# Designing a nanobody against an MmcB-related DNA repair protein

The target, a bacterial protein related to the DNA repair protein MmcB: MSDTTQSEPFGVAAQITRGVQRFMLQAGLVSLTEVILPDGHRADIMALDKKGQITIVEVKSSLADFRSDQKWHAYKDFCDLLFFAVADGFPDEVIPAECGLLRADAYQAIILRAPTASPPLAASRRKSLVTRFGRLAAQRLQLLNDPGCSGILRDLPNPVN

The starting nanobody: ELQLVESGGGLVQAGGSLTVSCAASGRPLSLFGMAWSRQAPGKERELVAGIEGTGKTYYADTVKGRFTISRDNAKNTLYLQMNSLKPEDTAMYYCAADFGGGVRDIERHTYWGQGTQVTVSG

Co-folded model of the target and the binder:
């Protein structure tokens, strides 16, 4: 049996994303990419642990990407832990000190810095976000298994809400 | 699932030393921030020591200079070396783990062992 699992995704951001998701799976978390939050912002990666602790990871492939994007402040309202994930060679010092830092390639990630402590999410917001996560995961899985559902999902108001 | 099992507790004389261990299974402990907490009879559970994935350590003021937290990633085991033990150190000692969070925030610790009793007499 040849090893068919090692080809890399195209693009640095996709490579970082795969490494982070693999790292999270190894740690016992589950995750989704491109999750629309209640305020309309899109999180690059959202992860859950078994107790409903929510982690958001923003992937930054370049300094220009990081400097042009100030939306990360809004993510703090929707997670317990906020990380940036970068590739080797990214200048770590520009990442806000209060945020966690992951270094990743297409295969793995490591935590370079834990985020600073913040108040836990309110119970109602946690419940809403976990429900949103589960509904999105189920819809994506169904569409993967039955692409013919795409028309049905398109006709629904706000399919992840 | 990450599972944590403590061992090494027992009865020790004041001034003595003891090492407690926490064997992790199911996941590599290197992926987590790890901590030791303790609970004495009639008291709240308190953080004793922590070690982040980076190797950075934290100690409660009551144990600084006497206790050392360490881990052996190859054996998937966390340790707490306790020296110069005092009767006030008598407690149930718990191993805990958390993904990516600060090790000093005990309420965020997701995984817990069942504990090992340390009793310091004299």
């Amino acid at each position: 049996m040849s090893d068919t699992t090692q080809s890399e995704p195209f693009g640095v951001a996709a490579q970082i994303t795969r490494g982070v998701q693999r790292f999270m799976l190894q740690a016992g978390l589950v995750s989704l990419t491109e999750v629309i939050l209640p305020d309309g912002h899109r999180a690059d990666i959202m992860a859950l642990d078994k107790k409903g602790q929510i982690t958001i990871v923003e992937v930054k492939s370049s300094l220009a990407d990081f400097r042009s994007d100030q939306k990360w402040h809004a993510y703090k309202d929707f997670c317990d832990l906020l990380f940036f994930a970068v590739a080797d060679g990214f200048p770590d010092e520009v990442i806000p000190a209060e945020c966690g830092l992951l270094r990743a390639d297409a295969y793995q990630a490591i935590i370079l810095r834990a985020p600073t402590a913040s108040p836990p999410l309110a119970a109602s917001r946690r419940k809403s976000l976990v429900t949103r996560f589960g509904r999105l995961a189920a819809q994506r899985l169904q569409l993967l298994n039955d692409p013919g559902c795409s028309g049905i999902l398109r006709d629904l108001p706000n399919p992840v809400n | 699932e990450l599972q944590l099992v403590e061992s090494g507790g027992g009865l020790v004389q004041a001034g003595g030393s003891l090492t407690v261990s926490c064997a992790a299974s199911g996941r590599p402990l290197s992926l987590f921030g790890m901590a030791w907490s303790r609970q004495a009879p009639g008291k709240e559970r308190e953080l004793v020591a922590g070690i982040e994935g980076t190797g950075k350590t934290y100690y409660a003021d009551t144990v600084k200079g006497r206790f050392t937290i360490s881990r052996d990633n190859a054996k998937n085991t966390l340790y707490l070396q306790m020296n110069s033990l005092k009767p006030e150190d008598t407690a149930m000692y718990y191993c805990a783990a958390d993904f990516g969070g600060g090790v000093r925030d005990i309420e965020r610790h997701t995984y817990w062992g069942q504990g090992t009793q340390v009793t310091v007499s004299g």

The site combines a target helix (F23 to A27), the adjoining L29, strand residues including D49, T55, F83 and I111, and loops carrying K50, K51 and S118. The binder approaches mainly through its CDR1 and CDR3 loops.

All structures and changes in binding come from computation, not experiment. Residues are numbered sequentially along each chain, without an antibody scheme. Every substitution is made in the baseline, the best binder so far.

## 1. H109->F

Problem: H109 in CDR3 only grazes target K51. What does H109->F do?

Solution: It is predicted to be harmless but brings no gain, so the baseline stays. F109 makes no lasting target contact, suggesting that this position contributes little.

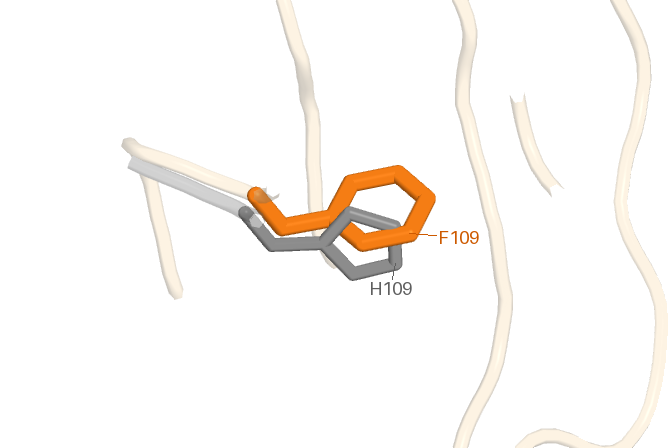
H109->F, with the old side chain gray and the new orange; target residues, blue elsewhere, are too distant to be drawn. Dashes in these pictures mark polar contacts in a single prediction; the text counts only contacts that most of the models share.

## 2. R27->I

Problem: R27 in CDR1 hydrogen-bonds to the target backbone at L25 and Q26 and rests against the latter. How does R27->I fare?

Solution: The substitution is predicted to be harmful. No reliable pose emerges, but isoleucine's side chain cannot form those hydrogen bonds, a plausible cause.

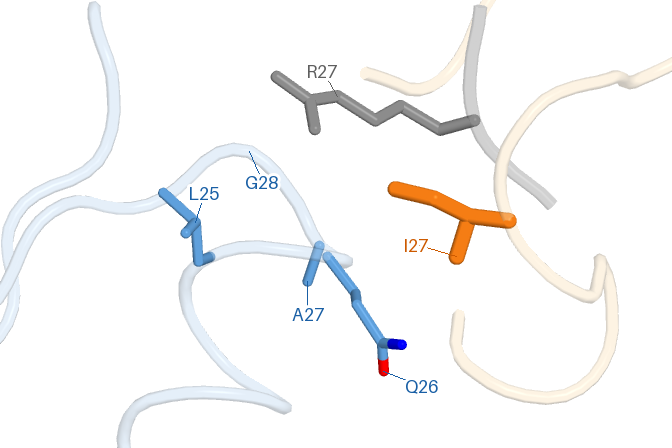
R27->I beside target L25, Q26, A27 and G28.

## 3. R27->Q

Problem: What if R27->Q offers the same target backbone a neutral, polar side chain?

Solution: This too is predicted to be harmful, so R27 stays. The pose is uncertain. Glutamine can donate hydrogen bonds, so arginine's reach or positive charge may matter at this helix end.

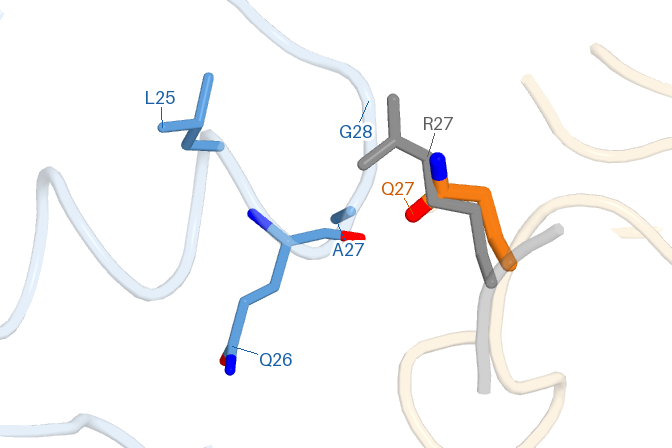
R27->Q near target L25 through G28.

## 4. F32->I + F99->D + Y111->D

Problem: Binder F32 touches target A27, binder F99 covers target F23, M24, A27 and L29, and binder Y111 meets target K50. What follows from F32->I + F99->D + Y111->D?

Solution: The combination is predicted to be very harmful and is dropped. The binder cannot be placed confidently. Burying charge against a nonpolar patch may contribute, but no substitution can be singled out here.

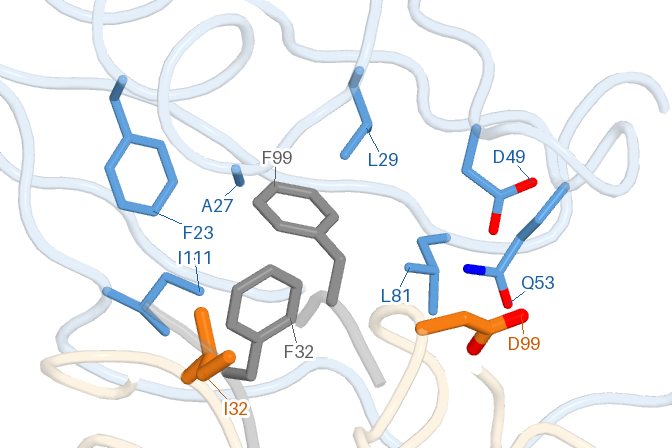
F99->D + F32->I laid onto the earlier pose, with target residues including F23, A27 and L29.

## 5. T110->Y

Problem: T110 in CDR3 hydrogen-bonds to target D49 and lies against target K50 and K51. What is the effect of T110->Y?

Solution: Tyrosine is predicted to be harmful, and T110 remains. There is no dependable pose, though the large ring probably cannot put its hydroxyl where threonine does.

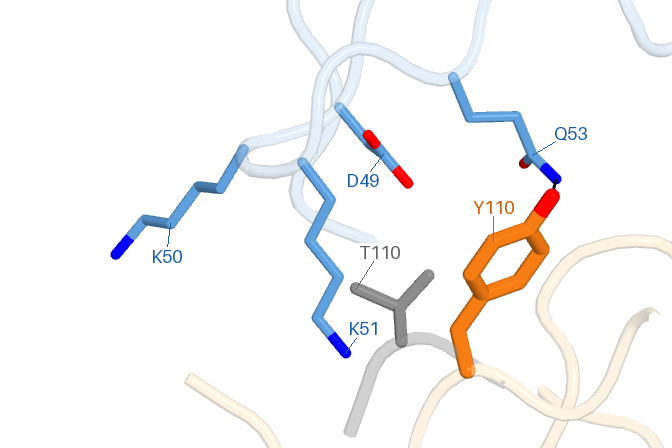
T110->Y with target D49, K50, K51 and Q53.

## 6. D98->T

Problem: D98 in CDR3 brushes target Q53. How does D98->T compare?

Solution: It is predicted to be helpful, and this design becomes the baseline. T98 has no persistent target contact, so the contacts do not explain the gain.

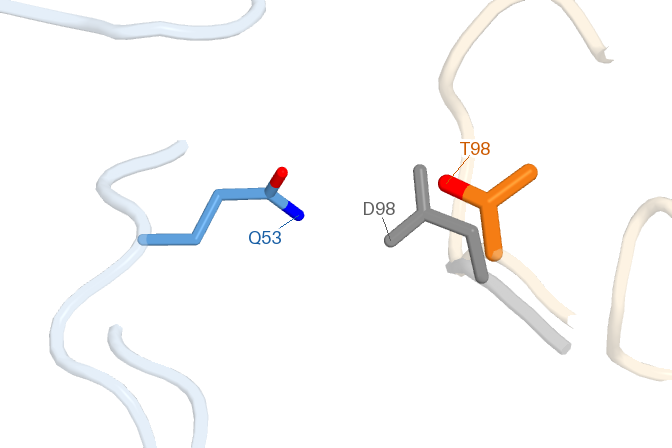
D98->T beside target Q53.

## 7. G100->L

Problem: G100 in CDR3 makes only faint contact with target L81, F83, I111, A114 and P115. What happens with G100->L?

Solution: Leucine is predicted to be helpful and joins the baseline. It nestles against target M24, T55, F83 and I111, while binder D105 gains contact with target A117. Leucine probably fills a largely hydrophobic hollow that glycine leaves empty.

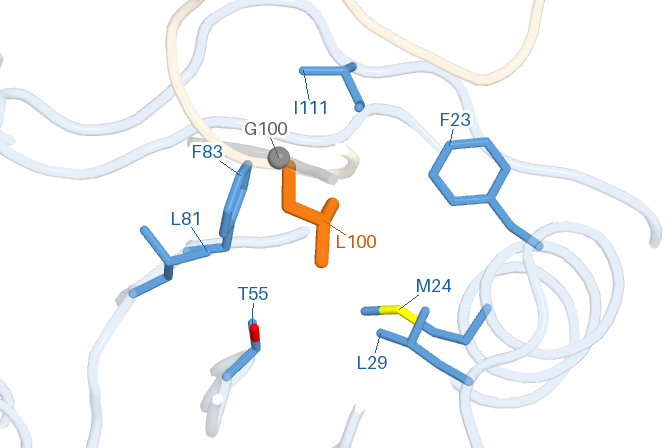
G100->L among target residues including M24, T55, F83 and I111.

## 8. F99->Y

Problem: F99 in CDR3 sits on target F23, M24, A27 and L29. What does the added hydroxyl of F99->Y do?

Solution: It is predicted to be very harmful, so F99 stays. Y99 hydrogen-bonds to the backbone of target F23 but loses target M24, and binder R27, L31 and F32 all lose their packing against target A27. Accommodating the hydroxyl seems to disturb the surrounding fit.

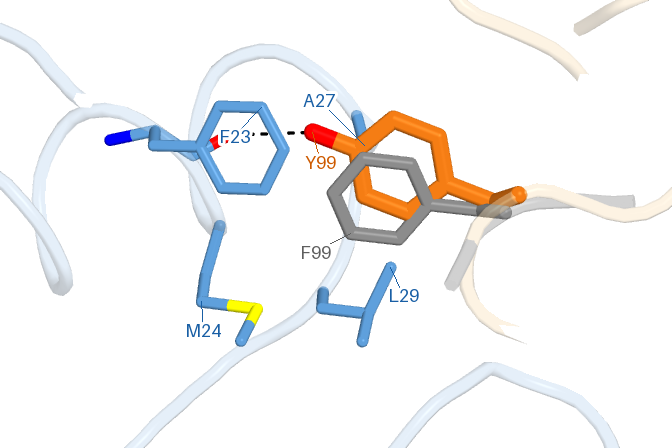
F99->Y against target F23, M24, A27 and L29.

## 9. L31->N

Problem: L31 in CDR1 leans on target F23, Q26 and A27. How does L31->N fare?

Solution: Asparagine is predicted to be harmful and is not kept. N31 holds no steady contact. Binder R27 gains a hydrogen bond to the target backbone, but binder E1, F32 and F99 each lose packing. A polar amide probably suits this helix face poorly.

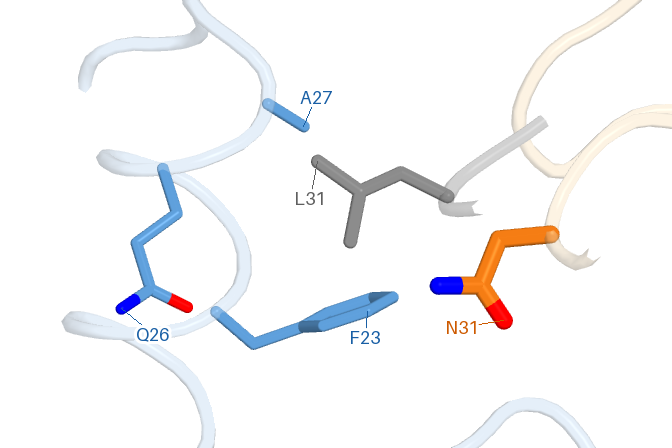
L31->N near target F23, Q26 and A27.

## 10. L31->I

Problem: Facing the same target residues, what does L31->I do?

Solution: This swap is predicted to be harmless, without improving on the baseline, which keeps L31. I31 retains contact with target F23, Q26 and A27, suggesting that either branched hydrocarbon serves.

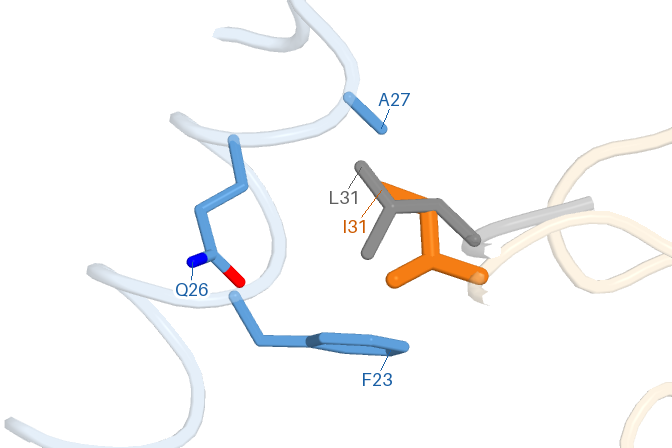
L31->I beside target F23, Q26 and A27.

## 11. D105->N + R108->T + Y111->W

Problem: In the current baseline's CDR3, D105 touches target A117. Binder R108 forms a salt bridge with target D80, contacts target L81 and hydrogen-bonds to the target backbone at D80 and S118. Binder Y111 skims target A27. What comes of D105->N + R108->T + Y111->W?

Solution: Together they are predicted to be helpful, and all enter the baseline. N105 still touches target A117, T108 hydrogen-bonds through its backbone to target Q53, and W111 lies against target L29 and K50. Binder T110 also regains its hydrogen bond to target D49. These gains may outweigh the lost salt bridge, though the credit cannot be divided.

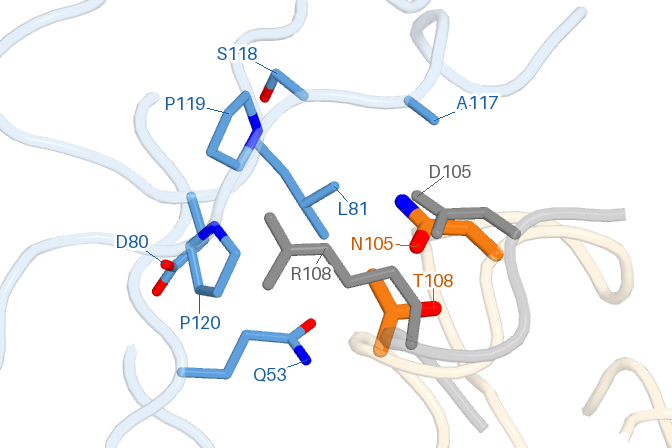
R108->T + D105->N with target residues including Q53, D80, A117 and S118.

## 12. L100->A

Problem: Binder L100 contacts target M24, T55, F83 and I111. What is the result of L100->A?

Solution: Alanine is predicted to be very harmful. It reaches only target F83, and binder T108 and W111 lose some packing. Like glycine, it appears too small for the hollow.

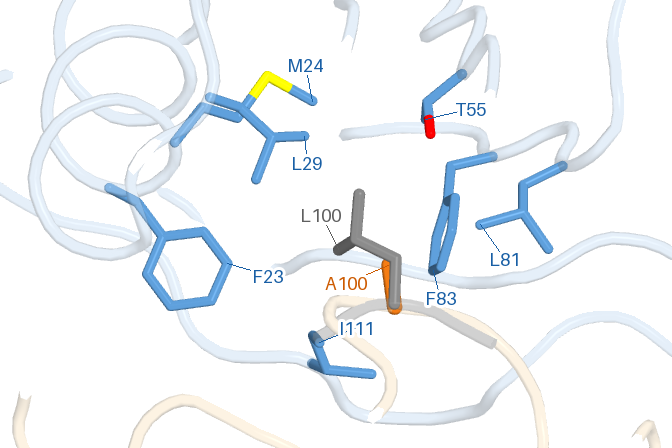
L100->A among target residues including M24, T55, F83 and I111.

## 13. L31->H

Problem: Binder L31 now rests only on target Q26. How does L31->H compare?

Solution: The design is set aside, as histidine is predicted to be very harmful. H31 has no stable contact, binder R27 and F32 lose helix packing, and binder T108 loses its hydrogen bond to target Q53. Leucine may support its neighbours in a way this polar ring cannot.

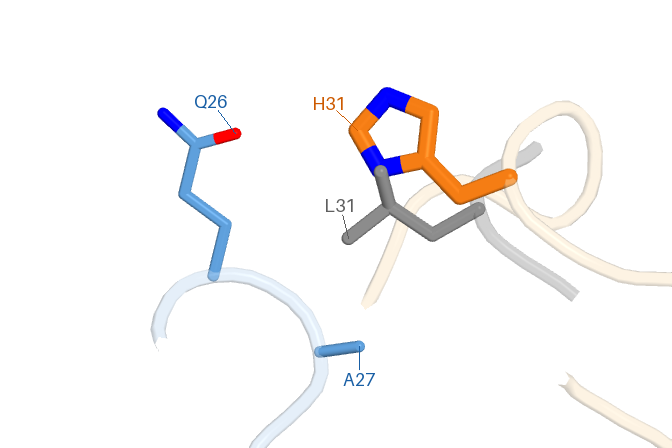
L31->H near target Q26 and A27.

## 14. L31->K

Problem: What if L31->K places a flexible, charged side chain beside target Q26?

Solution: Lysine is also predicted to be very harmful, so L31 stays. K31 finds no lasting partner, and binder R27, F32 and L100 lose packing. The variants at this position point to a preference for aliphatic, nonpolar residues.

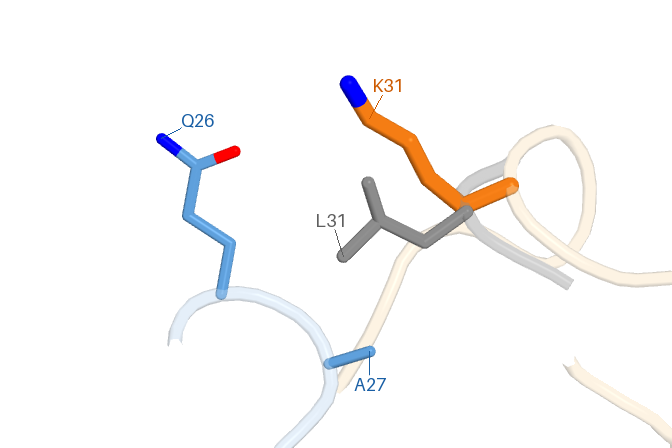
L31->K beside target Q26 and A27.

## 15. L100->P

Problem: Binder L100 spans target M24, T55, F83 and I111. What does L100->P do?

Solution: Proline is predicted to be very harmful, and leucine remains. Of those partners, P100 keeps only target I111. Binder T98 gains a hydrogen bond to target Q53, but binder R27 and W111 lose contacts. Proline probably lacks the reach and may also distort the loop.

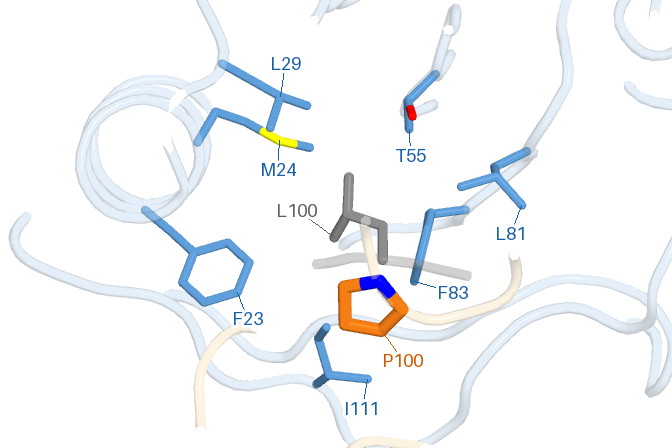
L100->P with target residues including M24, T55, F83 and I111.

## 16. F32->N

Problem: F32 in CDR1 rests against target A27. What follows from F32->N?

Solution: The substitution is predicted to be very harmful and is discarded. With no trustworthy pose, the reason is tentative: the ring may cover the target helix while bracing the binder's loops.

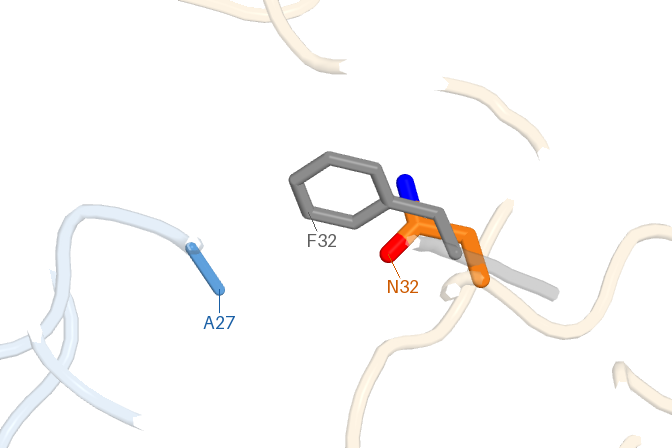
F32->N beside target A27.

## 17. F99->M

Problem: Binder F99 still covers target F23, M24, A27 and L29. How does F99->M fare?

Solution: Methionine is predicted to be very harmful, leaving F99 in place. The pose is unresolved. Taken with the tyrosine result, this suggests that the patch prefers a flat, wholly nonpolar ring.

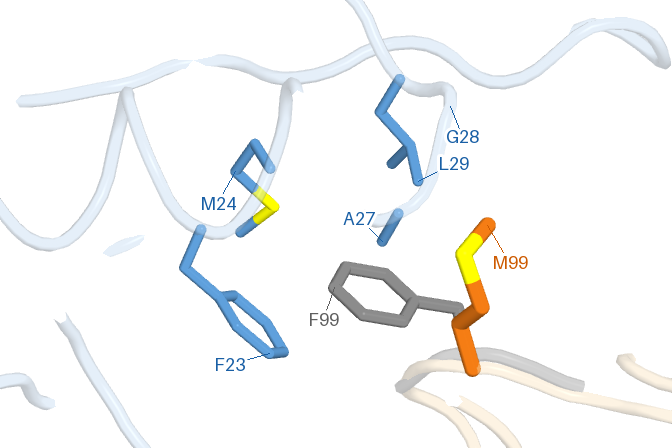
F99->M against target F23, M24, A27, G28 and L29.

## 18. W111->Q

Problem: W111 in CDR3 lies against target L29 and K50. What is the effect of W111->Q?

Solution: It is predicted to be very harmful, so the baseline stands. Q111 keeps no steady contact, and the hydrogen bonds from binder T108 and T110 to target Q53 and D49 disappear. The large ring probably steadies this stretch of CDR3.

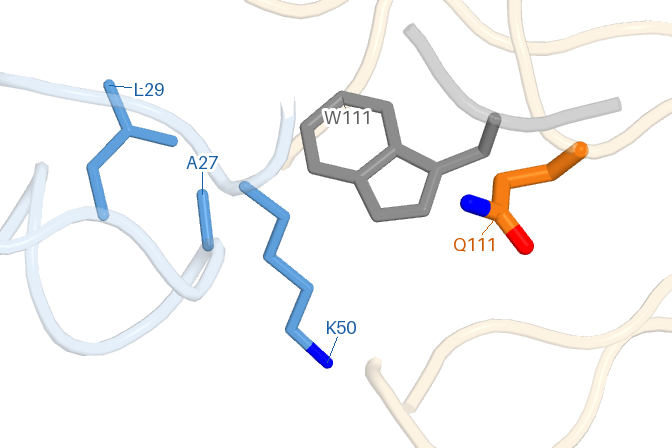
W111->Q near target A27, L29 and K50.

## What this target wants from a binder

The best design overall is design 11: ELQLVESGGGLVQAGGSLTVSCAASGRPLSLFGMAWSRQAPGKERELVAGIEGTGKTYYADTVKGRFTISRDNAKNTLYLQMNSLKPEDTAMYYCAATFLGGVRNIETHTWWGQGTQVTVSG

It carries D98->T + G100->L + D105->N + R108->T + Y111->W and is predicted to bind far better than the start, with a confidently modelled interface.

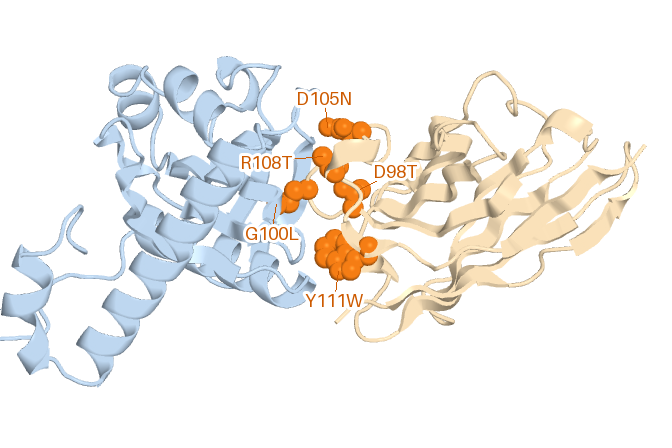
The final complex, with the target pale blue, the binder pale orange and side chains that differ from the start as orange spheres.

The predictions favor a hydrophobic core in the binder's CDR3: phenylalanine at 99 against the target helix, leucine at 100 reaching between helix and strands, and a large aromatic such as tryptophan at 111. In CDR1, they favor arginine at 27 for hydrogen bonding to the target backbone, leucine or isoleucine at 31, and phenylalanine at 32.

Around that core, they favor a small hydroxyl-bearing threonine at binder position 110, facing target D49, and threonine over aspartate at 98. Binder N105 and T108 are supported only in combination with W111.

They argue against polar side chains at binder positions 31 and 32, glutamine at 111, shorter replacements at 27 or 100, and a bulky ring at 110. At 99, even tyrosine and methionine are best avoided.